A binder at this site had to meet three kinds of chemistry at once: aromatic and aliphatic side chains that favor burial, a glycine-rich loop offering mostly polar backbone, and positively charged arginines. The target was a DUF1236 domain-containing protein from Paracoccus, possibly a single domain of it, and the binder was a 92-residue helical miniprotein. Nothing was measured: every structure and outcome here is a computed prediction.

Target sequence: MLAYCFTVSSFAQGATNDGAASSPPIFQVGDVLPEADVHIVTSPGVYGLGPEPPGSRYAVAHGMLIRVDAETTKVLSVLREQARPLD

Starting design: SFKEIEKEVKEEFHWGVTKKRYDQIIEFVSEHVSSEKKPKRILRGGYNILKKRKKEQEKLYKNSKSKLIRENAKELIKEWNEILKDLEKLLN

Folding the sequences together gives this model.
Amino acid sequence: MLAYCFTVSSFAQGATNDGAASSPPIFQVGDVLPEADVHIVTSPGVYGLGPEPPGSRYAVAHGMLIRVDAETTKVLSVLREQARPLD
Amino acid sequence: SFKEIEKEVKEEFHWGVTKKRYDQIIEFVSEHVSSEKKPKRILRGGYNILKKRKKEQEKLYKNSKSKLIRENAKELIKEWNEILKDLEKLLN
């Protein structure tokens, strides 16, 4: 059935069966990121986002706009490129 | 299910969809929703959300003291105009 969330793949990932050439992603959905790497978004509207879904926060990490679990900072989804925090 | 697809599409637009992601959404909806009316319902919801987000960015571009915020808004508006134009074509 699901091309889950329409290719909600957090990264454009190739197959991993080569084992030699691919650079690993900096992070992926499911990772818990160190606080030092994460800028919590305080004003979603300036990024073009709607209100935060319950239980999650928006954040900028590693040049990406992401959604994280509000309690654990676990990456829930990767939304788009965001070179710098705006707030 | 159709309800799950509708929810996920609305979430993508809620998060300020990119053109790349929009193209993927259109392809997916075309492949998995056979009724012509059901795809339009989903896409009209996304259209309304994105128009609202664009208006918010237009206010930021006009009013924000932050150059970074204004430049970000300009880029979003440009990208979203392309998406909105395509949606208007599909919905009419």

At the start, binder His14 lay against target Gly50 and Pro51, and the binder loop after it ran past target Leu79 and Arg80. The binder's third and fourth helices met target residues 45 to 49 and Leu86.

## Design 1: N72Y and W80N

These two fourth-helix substitutions scored far below the starting design. Binder Asn72 had rested on target Leu86, and binder Trp80 on target Gly48; afterward, the binder could not be placed reliably. Removing a broad ring from the glycine may have hurt, as may crowding from the tyrosine, but the two effects could not be separated.

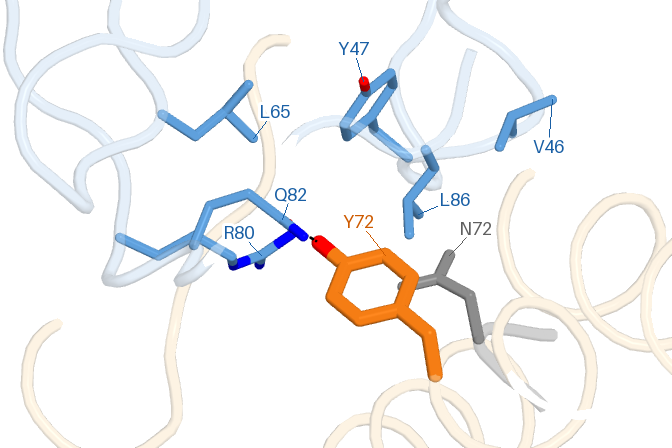
N72Y near target Val46, Tyr47, Arg80 and Leu86, with the old side chain gray, the new one orange and target residues blue. Each close-up shows one of several predicted models, with close polar atoms joined by dashes; the text goes by what most predictions agree on, which may be fewer bonds.

## Design 2: T18S and E75S

The double serine design also scored far below the start. Binder Thr18 had leaned on target Arg80, whereas binder Glu75 had no consistent partner. Serine lacks threonine's methyl group and supports a helix less well than glutamate, but without a trustworthy pose, either explanation remained a guess.

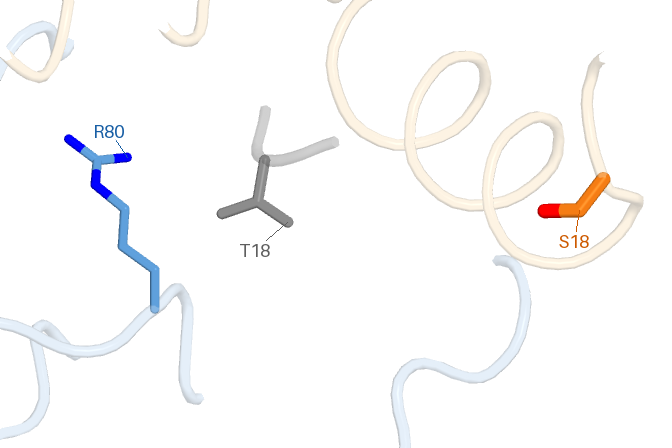
T18S beside target Arg80, with the variant laid onto the earlier design's pose.

## Design 3: I25V and S34T

This pair scored about level with the start and was not kept. In the binder's second helix, Val25 touched target Phe11, which Ile25 had not reliably done. Binder loop position 34 made no lasting contact as either residue. The added hydrophobic contact came with no clear benefit.

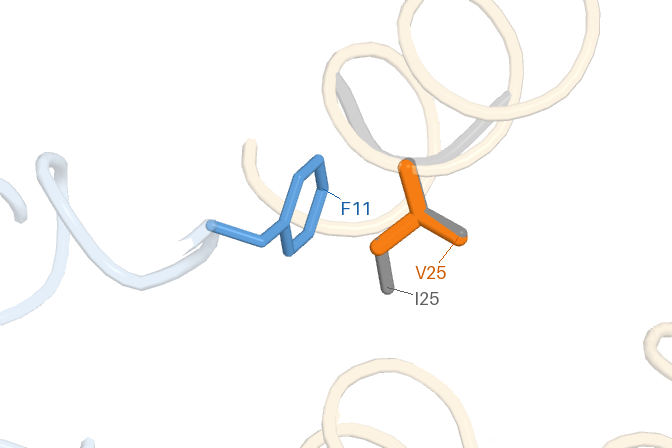
I25V beside target Phe11, with the old binder laid onto the new pose.

## Design 4: H14N and W15Q

Together, H14N and W15Q scored above the start and gave the new working design. Binder Asn14 kept the packing and backbone hydrogen bond with target Gly50 but gave up histidine's contacts with Pro51. Binder Gln15 still met target Tyr58 and Leu79 and bonded through its backbone to Arg80, while losing tryptophan's contact with Arg67. Smaller polar side chains may have fitted more easily here, though neither substitution could be credited alone.

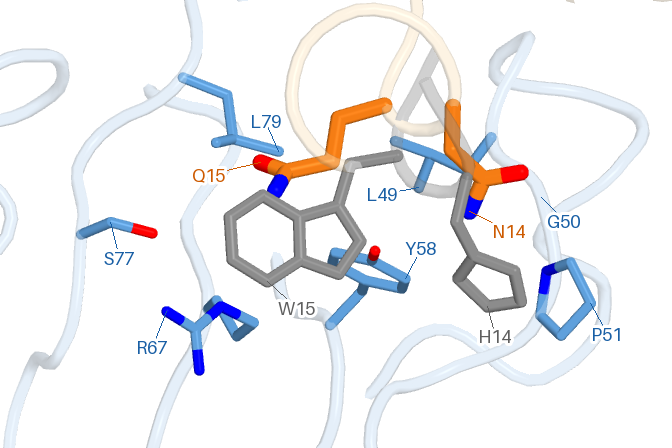
H14N and W15Q among target Gly50, Pro51, Tyr58, Arg67 and Leu79.

## Design 5: I25F and L68N

These substitutions scored roughly even with the working design, which stayed in place. Binder Ile25 by now lay on target Phe11, and Phe25 did likewise. Binder Asn68 only grazed target Arg84 and Leu86, where leucine had packed, and binder Gln15 lost its backbone bond to target Arg80. Either these changes mattered little or they offset one another.

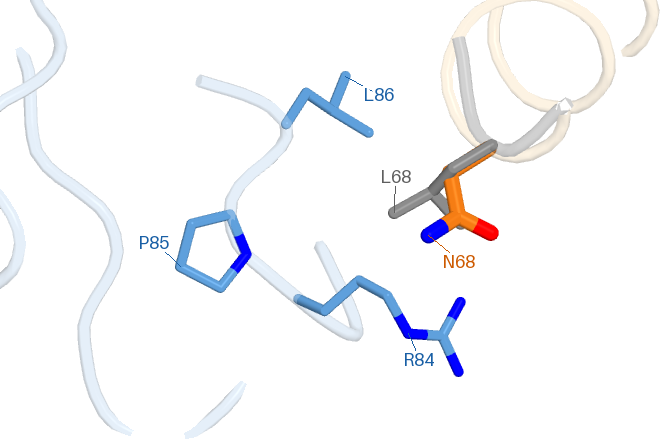
L68N beside target Arg84, Pro85 and Leu86.

## Design 6: S64D

On its own, S64D scored far below the working design. Binder Ser64, in the loop before the fourth helix, had no regular target contact, yet the aspartate design had no dependable pose. The contacts did not explain this; the new charge may have disturbed the binder's own loop.

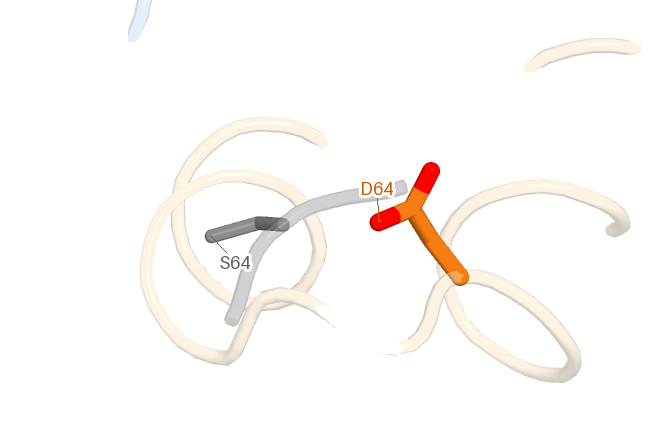
S64D, with the variant laid onto the earlier design's pose and no target residue close enough to draw.

## Design 7: G45A and Y61L

With these third-helix substitutions, the binder scored above the working design, and both were carried forward. Neither position held a steady target contact before or after. Alanine favors a helix more than glycine does, so a firmer scaffold was plausible, although the leucine could equally have contributed.

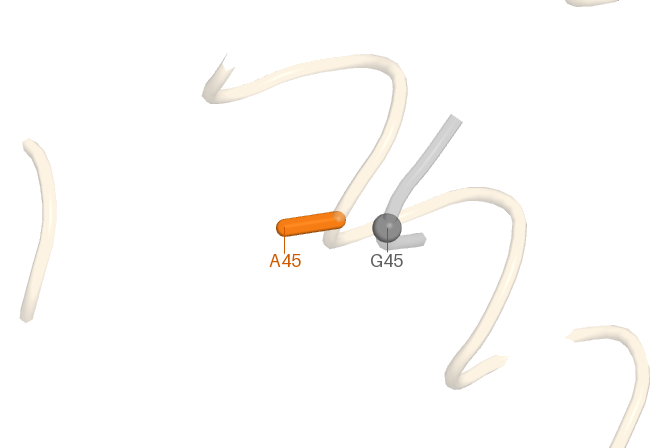
G45A, with no target residue close enough to draw.

## Design 8: E12W

E12W scored above the working design and replaced it. In the first helix, binder Glu12 had touched target Phe6; Trp12 instead lay against target Phe11 and Leu79. A large ring probably suited these hydrophobic neighbors better than a carboxylate did.

Target Arg80 also gained a backbone hydrogen bond from binder Val17, packing from binder Leu76 and a salt bridge with binder Glu79. It lost its bond to binder Gln15, and a bond that binder Asn14 had picked up to the target Pro51 backbone disappeared too.

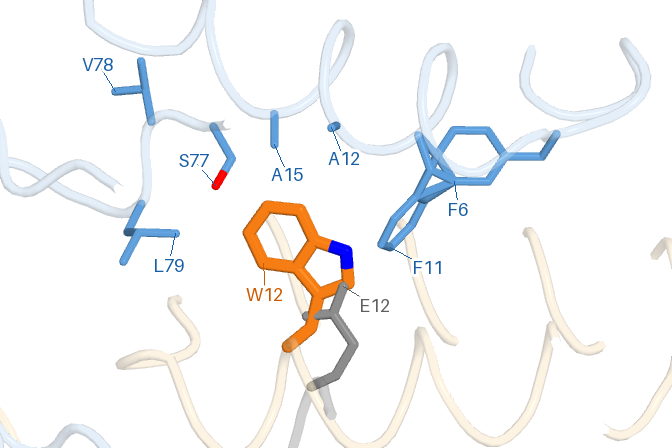
E12W near target Phe6, Phe11 and Leu79.

## Design 9: E27Y and L68W

Adding these two aromatics scored about the same as the working design, so neither was retained. Binder position 27 had no stable target partner either way. Binder Trp68 settled on target Arg84, where leucine had only brushed target residues 84 to 86. This edge appeared to offer little reward for bulk.

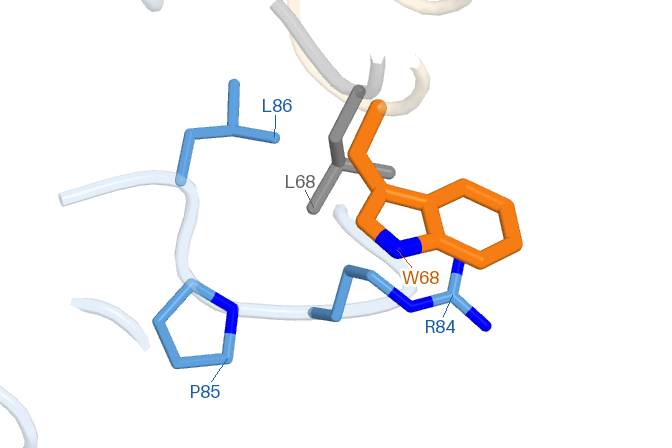
L68W beside target Arg84, Pro85 and Leu86.

## Design 10: N14L and E79L

The two leucines scored far below the working design. Binder Leu14 kept the backbone bond to target Gly50 but no longer packed there, and binder Leu79 could not replace glutamate's salt bridge with target Arg80. Binder Trp12 left target Leu79, Val17 lost its bond to target Arg80, and Phe28 left target Phe6. Both positions may have needed polar side chains.

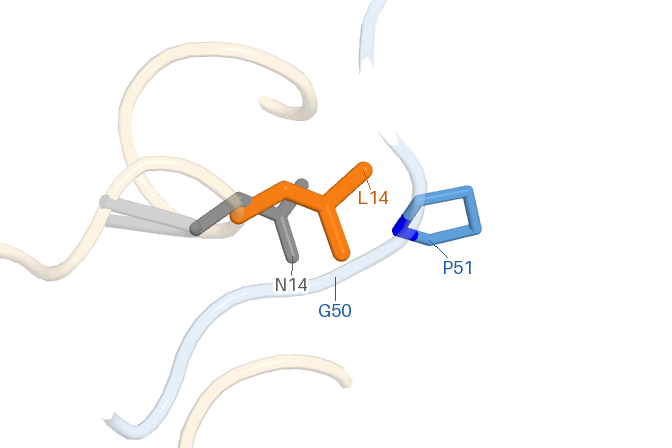
N14L beside target Gly50 and Pro51.

## Design 11: E8D and I25P

This combination scored far below the working design. Binder Asp8 lost glutamate's faint contact with target Thr7, and binder Pro25 lost isoleucine's packing on target Phe11. The binder shifted, breaking the Trp12 contacts and the Val17 bond. Proline lacks the amide hydrogen a helix needs, making it the likelier cause, given that valine and phenylalanine had been tolerated there.

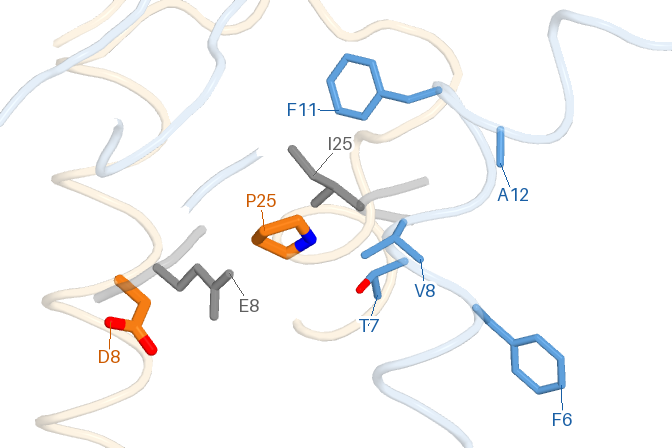
E8D and I25P near target Phe6, Thr7 and Phe11.

## Design 12: E8F and R53K

E8F with R53K likewise scored far below the working design. Binder Phe8 found no steady partner. Binder Lys53 bonded to the target Gly48 backbone instead of lying on Gly50 as arginine had, and binder Asn72 gained a bond to the target Val46 backbone. However, binder Gln15 left target Tyr58, Arg21 left target Phe11, and the Val17 bond broke. Arginine's flat end may have covered the glycine loop better, though R53K was not tested alone.

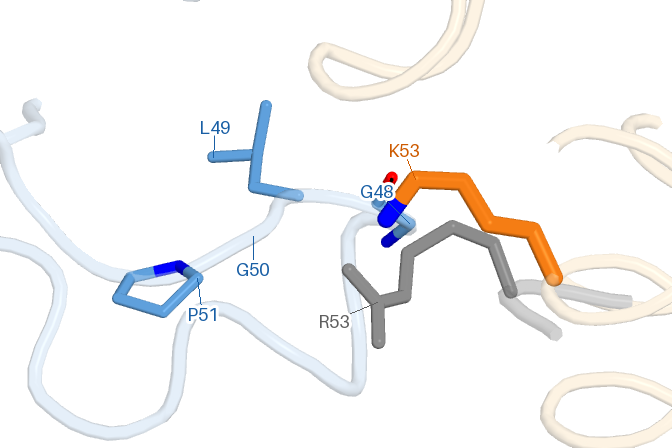
R53K beside target Gly48, Leu49, Gly50 and Pro51.

## Design 13: N14Y and L60I

The design carrying these substitutions scored far below the working design. Binder Ile60 packed on target Val46 as leucine had. Binder Tyr14 touched target Gly50 but lost the backbone bond, suggesting that its ring fitted poorly. Binder Asn72 again bonded to target Val46, while binder Trp12 left target Phe11, Arg53 left target Gly50, and the Val17 bond was lost.

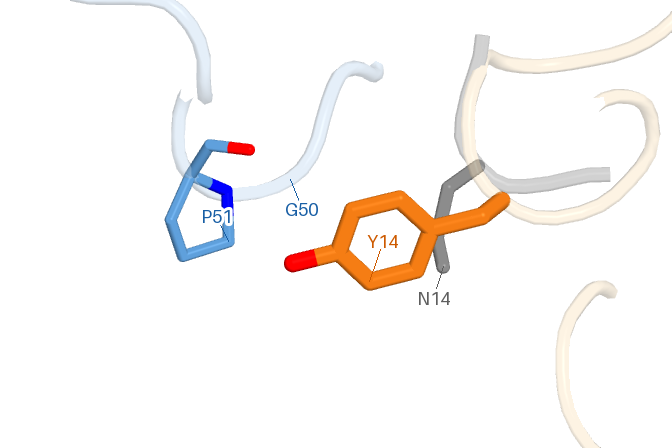
N14Y beside target Gly50 and Pro51.

## Design 14: E8Y and E79S

Paired, these substitutions scored far below the working design. Binder Tyr8 reached target Ala12, but binder Ser79, short and uncharged, lost the salt bridge to target Arg80. New hydrogen bonds, from binder Gln15 to target Arg80 and binder Thr18 to target Asp18, came with loss of the Val17 bond and of packing by binder Arg21 and Phe28. This second setback without Glu79 suggested that its charge mattered, without proving it.

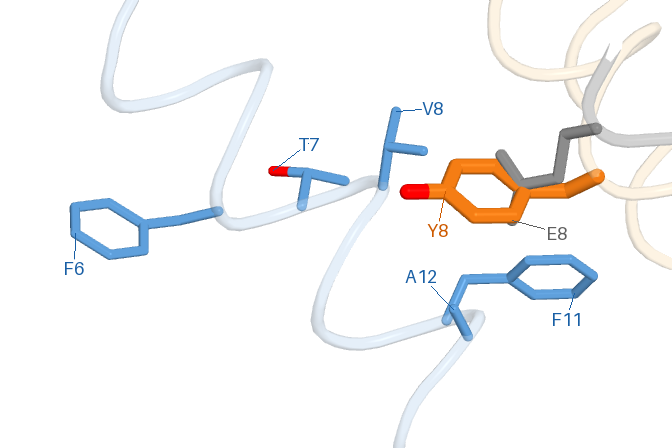
E8Y near target Thr7, Phe11 and Ala12.

## Design 15: W12M and L76S

Trimming these two side chains scored far below the working design. Binder Met12 touched target Phe11 but no longer reached target Leu79, and binder Ser76 lost leucine's packing on target Arg80. The binder moved and gave up the Val17 bond and Glu79 salt bridge, though its Gln15 and Asn72 gained hydrogen bonds. Both positions probably benefited from hydrophobic bulk.

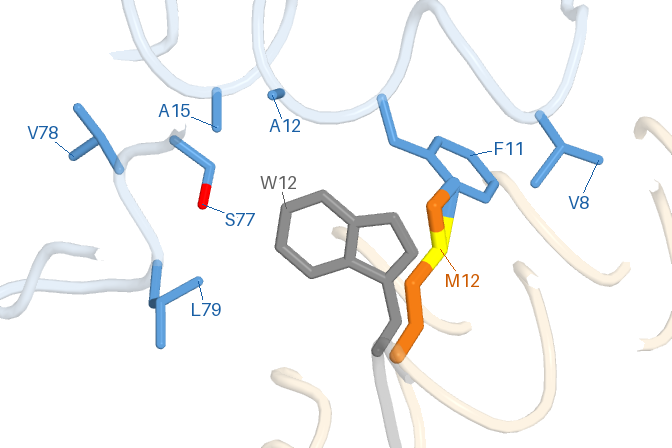
W12M near target Phe11, Val78 and Leu79.

## Design 16: G16K and L68F

G16K and L68F together scored far below the working design. Binder Gly16 had bonded through its backbone to target Arg80; Lys16 instead pressed a positive side chain against that arginine. Binder Phe68 rested on target Arg84, as the tolerated tryptophan had, so repulsion or crowding from the lysine seemed more likely responsible. The pose changed, and binder Trp12 and Arg21 lost their packing.

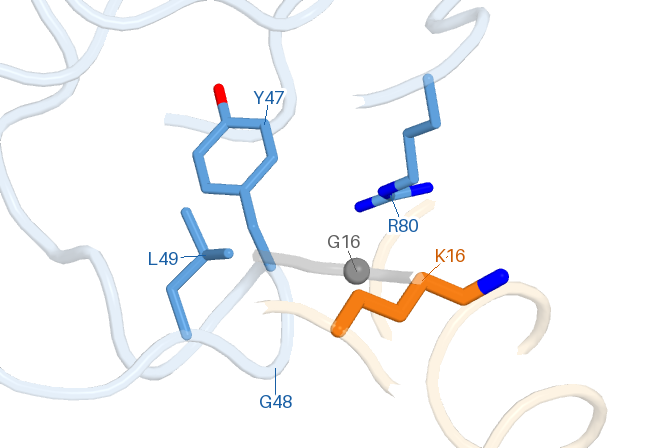
G16K near target Tyr47, Gly48, Leu49 and Arg80.

## Design 17: R21V and W80D

These substitutions scored far below the working design. Binder Val21 touched target Val8 rather than Phe11, and binder Asp80 lost tryptophan's contact with target Gly48. In the displaced pose, binder Trp12 traded target Phe11 and Leu79 for Phe6, while binder Arg53 slid from target Gly50 to Gly48, near the like charge of target Arg80. As in design 1, losing Trp80 was a plausible but unisolated cause.

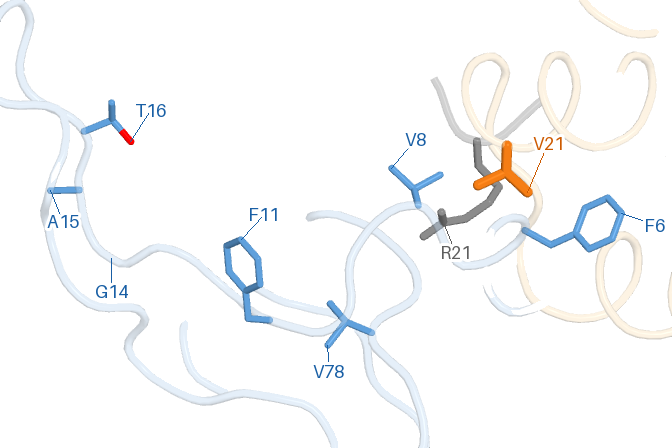
R21V near target Val8, Phe11 and Ala15.

## The resulting design

Design 8 was the best overall, carrying E12W, H14N, W15Q, G45A and Y61L. It scored far above the start, and its interface was predicted with confidence.

Final sequence: SFKEIEKEVKEWFNQGVTKKRYDQIIEFVSEHVSSEKKPKRILRAGYNILKKRKKEQEKLLKNSKSKLIRENAKELIKEWNEILKDLEKLLN

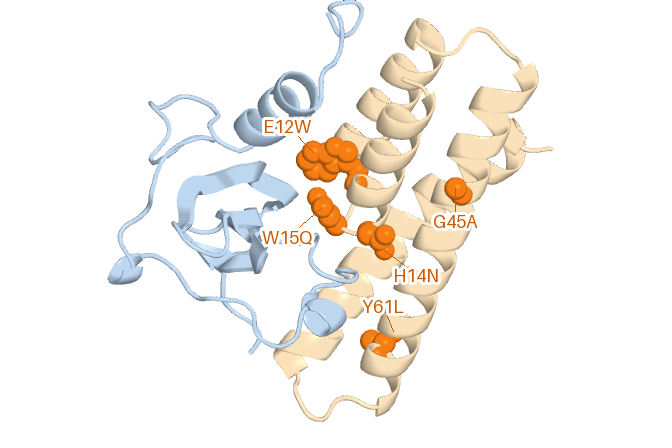
The whole final complex, with the target pale blue, the binder pale orange and side chains that differ from the start as orange spheres.

## What the predictions favored

The predictions favored hydrophobic cover for the target's Phe11 and Leu79, with binder Trp12 spanning both; this was the only gain traced to a single substitution. Binder Arg21 and a hydrophobic residue at 25 also covered target Phe11, and binder Phe28 met target Phe6.

Around target Arg80, they favored backbone hydrogen bonds from binder Gly16 and Val17, packing from Thr18 and Leu76, and a negative charge at 79. Compact, polar Asn14 suited target Gly50, with Gln15 beside target Tyr58 and Leu79. Binder Arg53, Gln57 and Trp80 lined the target's glycine loop, while Leu60 and Ile69 covered target Val46. Binder position 68 appeared permissive.

The predictions argued against lysine at binder position 16, proline at 25, leucine or tyrosine at 14, small polar residues at 76 or 80, and loss of the charge at 79, although all of that evidence came from paired substitutions. Aspartate at 64 was disfavored on its own, a warning that positions away from the interface could matter too.